# Designing a minibinder for an Asp23/Gls24 family protein

A surface that mixes greasy side chains with exposed backbone poses a chemical problem: a binder has to cover the former while replacing the hydrogen bonds that the latter made with water. This site, on an Asp23/Gls24 family envelope stress response protein from the Terrabacteria group, spread that mixture over helix, strand and loop.

Target sequence: MPIYKSTEYGNIQISLDAIASLAGGTITECYGVVGMASQKLLKDGLAELLKLENYSRGIVVRQNDEGLVLDLYIIALQGIKLSEVIYEAQKRVKYVLEKTLEVKCQAINVCVQGVRLSK

Starting minibinder: SEAMIRDLEEMRDRILAAKTKVENNTLVPNYLSAAAVYVQQNLTDEFIEHVISLADQMIDSGKLAPESLARVRKFRAGLEKLLRRVRREKANN

Here is the predicted structure of the unmutated complex.
Amino acid sequence: MPIYKSTEYGNIQISLDAIASLAGGTITECYGVVGMASQKLLKDGLAELLKLENYSRGIVVRQNDEGLVLDLYIIALQGIKLSEVIYEAQKRVKYVLEKTLEVKCQAINVCVQGVRLSK
Amino acid sequence: SEAMIRDLEEMRDRILAAKTKVENNTLVPNYLSAAAVYVQQNLTDEFIEHVISLADQMIDSGKLAPESLARVRKFRAGLEKLLRRVRREKANN
């Protein structure tokens, strides 16, 4: 379900796929983010044992009455402070989406699904 | 190890200081995902016991929204199972 915006030159349609693409491009440029999660993040079964949600695509965009809700599932750089990666990614993605697309983001949920030593 | 625990403690403190249900429901998944990753990197009974202690502090606080409380309780239950597995493997050496 696209987002519609009016300008002095006509209407703009913003697809949820476009929002996801911009969010994905933004978050992968953040320090400490190696990439988006794949379907097989926790292959050793720890995800089920720890009762964690398991996601296949890495980006879910939802819309409600108060704005956009994004769920971003990432792989982070091993050896860094994960809370900093998460908070900075949340702030950066929210800023870019709201500034670039003039949309309201209710929540940017960043979930680390694993770590890797390098990109 | 100690840096990872401090990181989780900072996240716990933010959760307990959250003033709205929306903020609470955002912060808890952040904590849980980070904790799961740190536990995977440090599979010792001592580390897992510490993470369980942090979960218990949040559960016992009375400050978690119902959805967040359910998530933390499920995570804690998973940690207990993992702890039993780690202790069993340690005893079999």

All structures and binding effects here were computed, and none was measured. Each variant was made from the best design so far, called the parent.

## Leu27Gly + Tyr38Ala

With Leu27Gly + Tyr38Ala present, the binder's hold was predicted to loosen. In helix 2, Leu27 had no steady target contact, while Tyr38 lay against target Leu82 and hydrogen-bonded to its backbone. The variant could not be placed reliably. Losing the tyrosine or destabilizing the helix with glycine could each have been responsible.

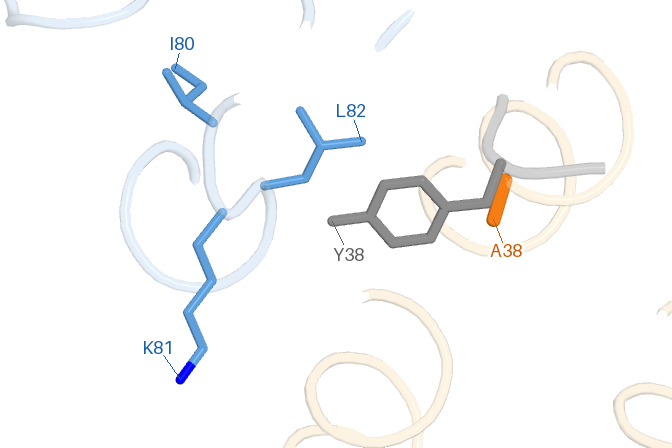
Tyr38Ala, with the old side chain gray, the new one orange, and target Ile80, Lys81 and Leu82 blue. These views use one predicted model apiece and draw its polar contacts as dashes; the description keeps to bonds found in a majority of the models.

## Asn30Asp

With Asn30Asp installed, the design was modelled as a far inferior binder. Asn30, in helix 2, had rested against target Ile86, and the variant had no dependable pose. Aspartate has almost the same shape, so the likely cost was burying a charge or losing the amide's hydrogen-bond donor.

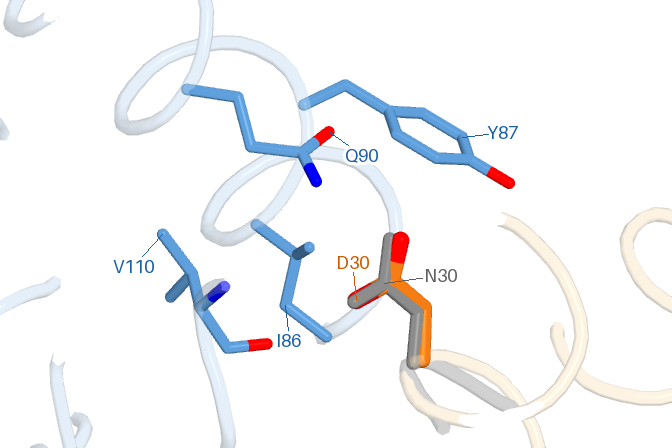
Asn30Asp laid onto the parent's pose, with target Ile86, Tyr87, Gln90 and Val110.

## Ala36Leu

Under Ala36Leu, predicted binding was worse. The helix 2 alanine had touched target Leu52, but the leucine variant gave no trustworthy complex. Extra hydrophobic surface helps only where it fits, and there may have been too little room here.

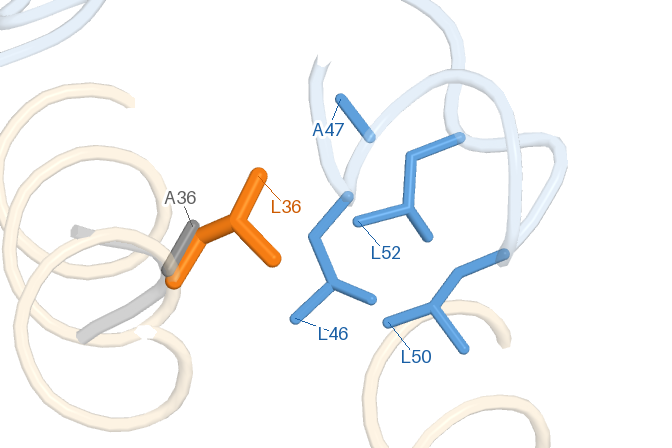
Ala36Leu with target Leu46, Ala47, Leu50 and Leu52.

## Met11Phe + Val37Trp

Compared with the parent, Met11Phe + Val37Trp was predicted to bind worse. Met11 in helix 1 had contacted target Ser83, and Val37 in helix 2 had nestled among target Leu82, Val112 and Val115. No reliable pose emerged, and either aromatic ring might have crowded the interface.

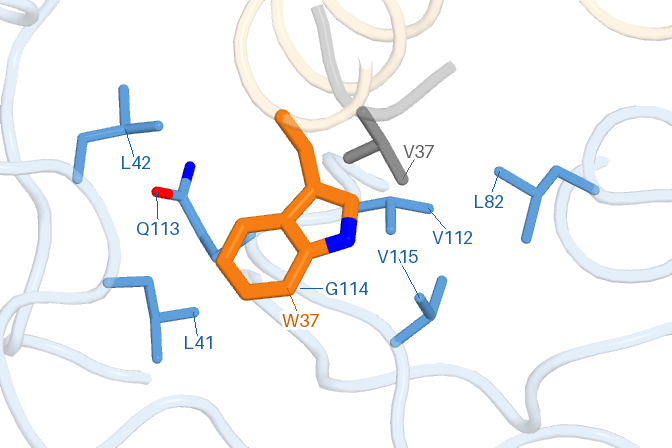
Val37Trp with target residues including Leu82, Val112 and Val115.

## Asn24Gln

Once Asn24Gln was present, the modelled grip loosened. Asn24, in helix 2, had no consistent partner on the target, and the variant's placement was uncertain. The contacts did not explain this loss.

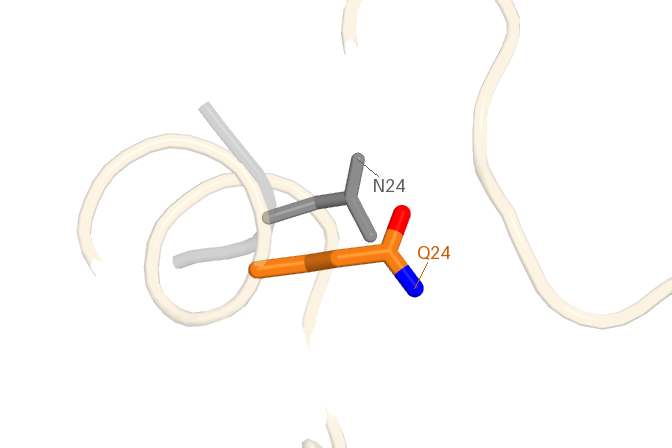
Asn24Gln, with no target residue near enough to draw.

## Phe75Pro

With Phe75Pro installed, the design was predicted to be a superior binder, and it became the parent. Phe75 in helix 4 had leaned on target Leu50 and Leu52, whereas proline kept only Leu52. Binder Lys81 also lost contact with target Leu49, as did binder Leu82 with target Leu46. Proline usually disrupts helices and may have let this one settle differently, but the lost contacts did not account for a gain.

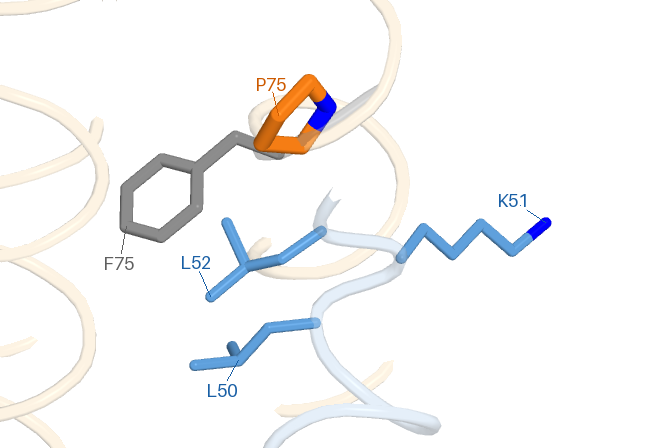
Phe75Pro with target Leu50, Lys51 and Leu52.

## Leu79Tyr

Under Leu79Tyr, computed binding was far worse. Leu79 in helix 4 had only grazed target Leu50, and the variant could not be positioned with confidence. So faint a contact explained little, though the larger ring may have disturbed the binder's own packing.

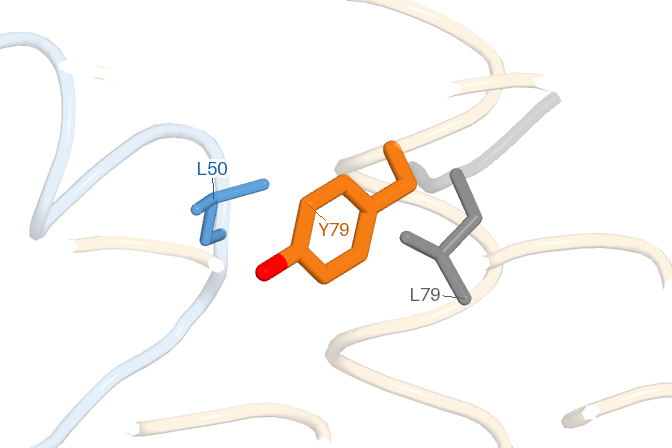
Leu79Tyr with target Leu50.

## Arg14Ala + Asn42Ala

Against the parent, Arg14Ala + Asn42Ala was predicted to bind far worse. Arg14 in helix 1 had lain against target Tyr87, while the binder's loop residue Asn42 had no steady contact. No convincing pose remained. Uncovering the tyrosine was a plausible cause, although an effect on the loop could not be excluded.

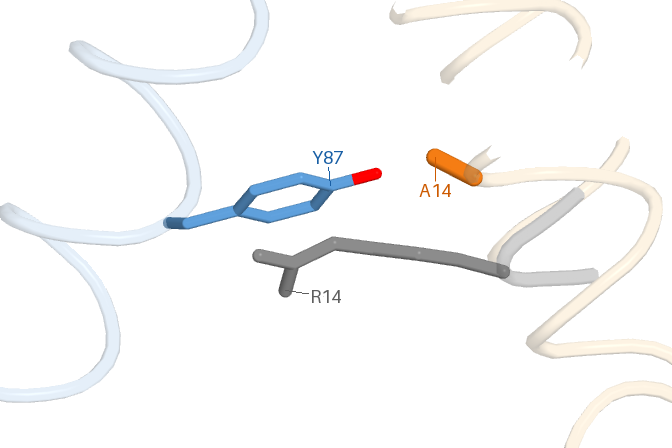
Arg14Ala laid onto the parent's pose, with target Tyr87.

## Pro29Ile

With Pro29Ile present, the predicted hold tightened greatly, and the substitution was carried forward. Pro29 in helix 2 had made no lasting contact. Isoleucine reached Asn109 on the target's strand, and binder Val22 gained a contact with target Gln106. Besides adding packing surface, the change restored a backbone NH, which may have steadied helix 2.

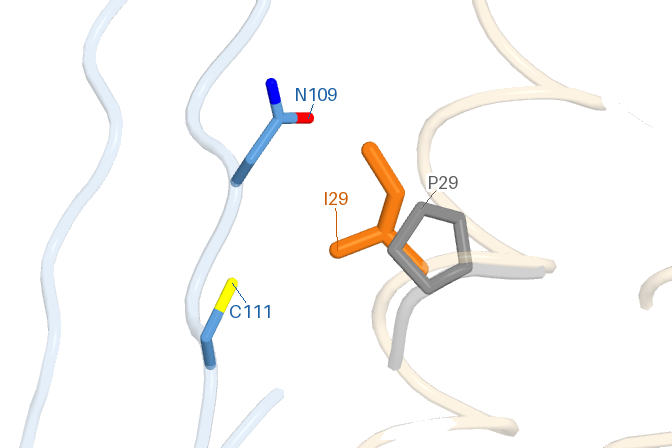
Pro29Ile with target Asn109 and Cys111.

## His50Phe

With His50Phe installed, the design was modelled as an inferior binder. Neither side chain at this helix 3 position engaged the target steadily. Binder Asp7 even gained packing against target Ser83, so the contacts left the decline unexplained.

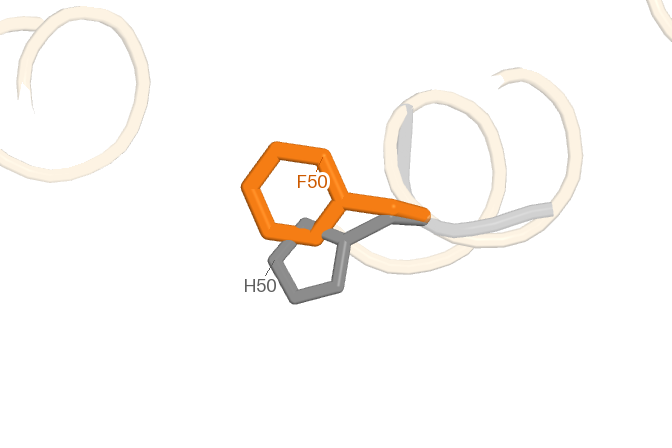
His50Phe, with the parent laid onto the new pose and no target residue near enough to draw.

## Arg14Tyr

Under Arg14Tyr, predicted binding was worse. Both side chains packed against target Tyr87, so touching that ring was apparently not enough. Arginine's flexible chain and positive charge, which can interact favorably with an aromatic face, may have suited it better.

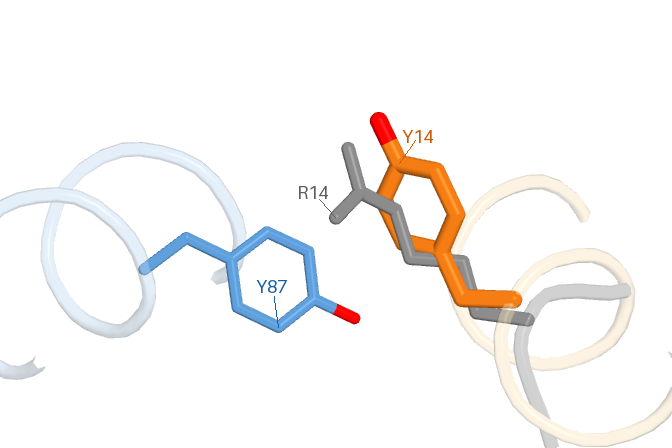
Arg14Tyr with target Tyr87.

## Val72Met + Leu82Ala

Compared with the parent, Val72Met + Leu82Ala was predicted to bind better, and both substitutions were kept. Neither of these binder helix 4 positions had a steady target contact, before or after. Binder Asn30, however, gained a hydrogen bond to the backbone of target Val110. Repacking within the binder may have adjusted helix 2, though neither substitution could be credited alone.

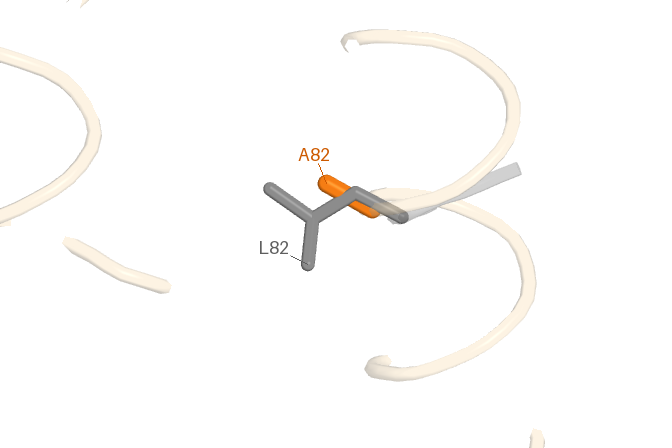
Binder Leu82Ala, with the parent laid onto the new pose and no target residue near enough to draw.

## Ile29Leu + Val37Ala

Once Ile29Leu + Val37Ala was present, the computed hold loosened sharply. Leu29 only brushed target Asn109, and Ala37 kept target Val112 but lost Leu82 and Val115. The pose shifted, bringing binder Gln41 against target Val115. Binder Thr26 and Asn30 lost their hydrogen bonds to target Asn109 and Val110, respectively, and binder Ser33 stopped packing against target Val112. Either substitution might have unseated helix 2.

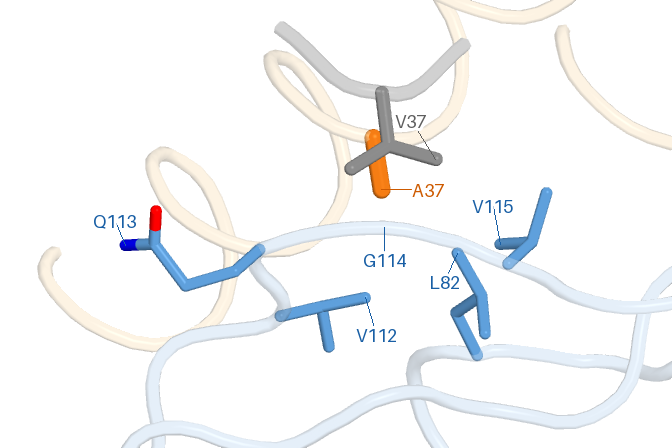
Val37Ala with target Leu82 and Val112 through Val115.

## Tyr38Ser

With Tyr38Ser installed, the design was predicted to be a far inferior binder. Tyrosine had both packed against target Leu82 and hydrogen-bonded to its backbone, whereas serine scarcely reached it. The bond from binder Asn30 to target Val110 also disappeared. Serine retained a hydroxyl, but presumably on too short a side chain.

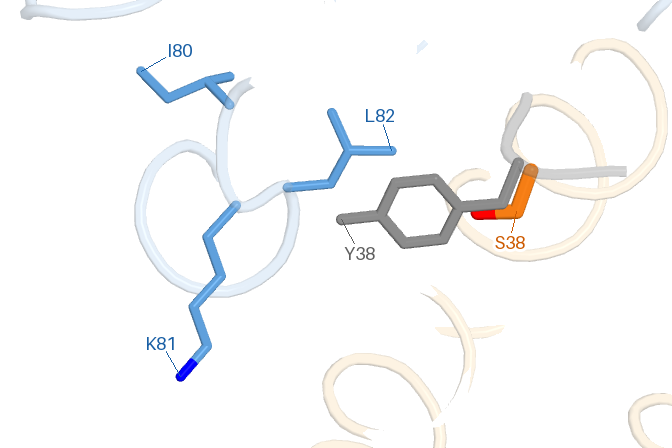
Tyr38Ser with target Ile80, Lys81 and Leu82.

## Asp7Ser

Under Asp7Ser, modelled binding was far worse. Asp7 in helix 1 had contacted target Lys81 and hydrogen-bonded to the backbone of target Leu82 and Ser83, as well as to the Ser83 side chain. The variant had no credible pose. A carboxylate suits the free NH groups at the start of a helix, and the shorter, neutral serine probably could not cap them.

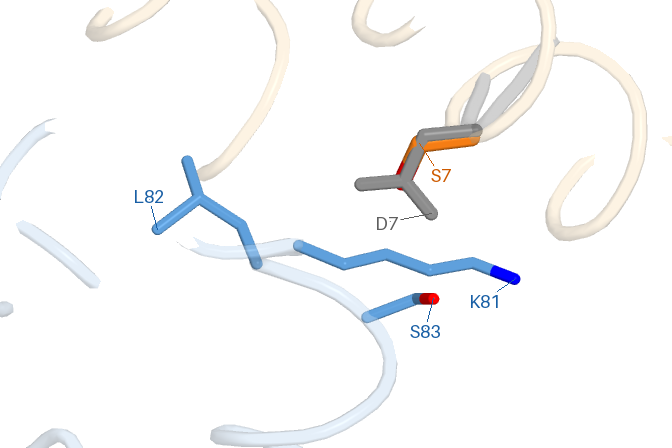
Asp7Ser laid onto the parent's pose, with target Lys81, Leu82 and Ser83.

## Met11Glu + Ile29Val

Against the parent, Met11Glu + Ile29Val was predicted to bind far worse. Met11 had covered target Ser83 and Tyr87, and Ile29 had met target Asn109. The new complex was too uncertain to interpret. Glutamate may have buried a charge, or valine may have fallen short of the strand.

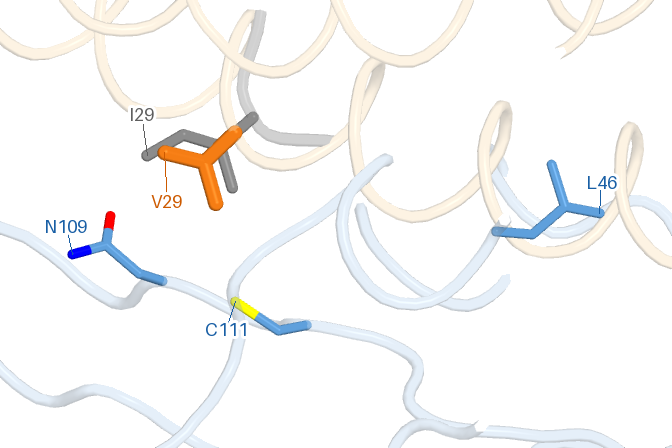
Ile29Val with target Leu46, Asn109 and Cys111.

## Val37Ile

With Val37Ile present, the predicted hold stayed about the same, and the parent kept valine. Isoleucine preserved the contacts with target Leu82, Val112 and Val115 and added Gly114. The patch seemed to tolerate an extra carbon without rewarding it.

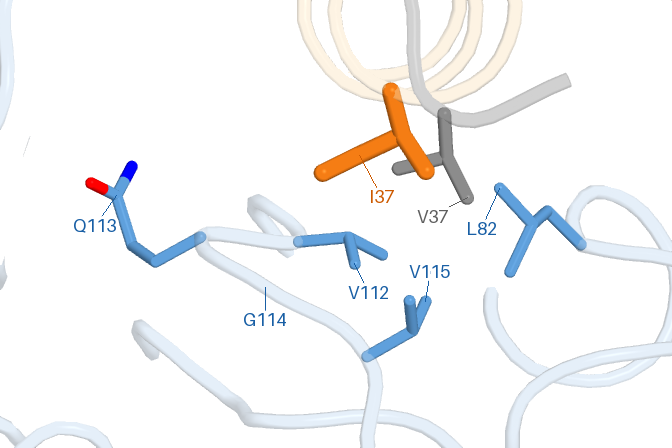
Val37Ile with target Leu82 and Val112 through Val115.

## Gln41Arg

With Gln41Arg installed, the design was modelled as an inferior binder. Gln41 in helix 2 had skimmed target Gln78 and Val115, while arginine packed against Gln78 alone. The new charge formed no salt bridge with the target, so its desolvation may have outweighed the closer contact.

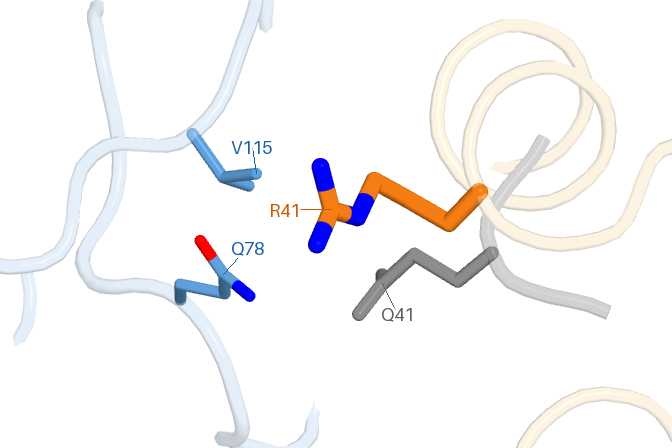
Gln41Arg with target Gln78 and Val115.

## What this target wants from a binder

The best design carried Pro29Ile + Val72Met + Phe75Pro + Leu82Ala. It was predicted to bind far better than the start, with a confidently modelled interface.

Final sequence: SEAMIRDLEEMRDRILAAKTKVENNTLVINYLSAAAVYVQQNLTDEFIEHVISLADQMIDSGKLAPESLARMRKPRAGLEKALRRVRREKANN

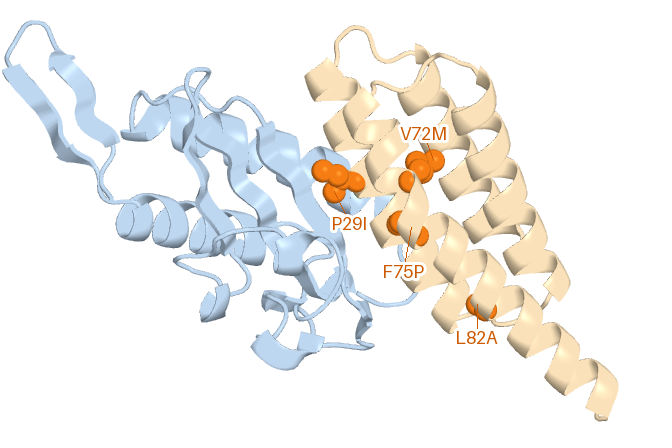
The final complex, with the target pale blue, the binder pale orange and side chains that differ from the start as orange spheres.

The predictions favored an interface carried by helices 1 and 2. On helix 1, that meant a carboxylate at position 7 for the backbone of target Leu82 and Ser83, and arginine at 14 against target Tyr87. Binder Met11 packed alongside, and Glu10, which was never varied, formed a salt bridge with target Lys81.

On helix 2, they favored isoleucine over proline at 29, facing target Asn109, and a neutral amide at 30, which ended up hydrogen-bonded to target Gln90 and the Val110 backbone. Position 37 suited valine or isoleucine against target Leu82, Val112 and Val115, while tyrosine at 38 supplied both packing and a backbone hydrogen bond. Binder Thr26 and Ser33 added untested hydrogen bonds along the target's strand.

The predictions disfavored shortening the side chains at 7 or 38, introducing aspartate at 30 or arginine at 41, and adding bulk at 36 or 79. Helix 4 ended with no steady target contact, yet changes there improved predicted binding, so the scaffold behind the interface also seemed to matter.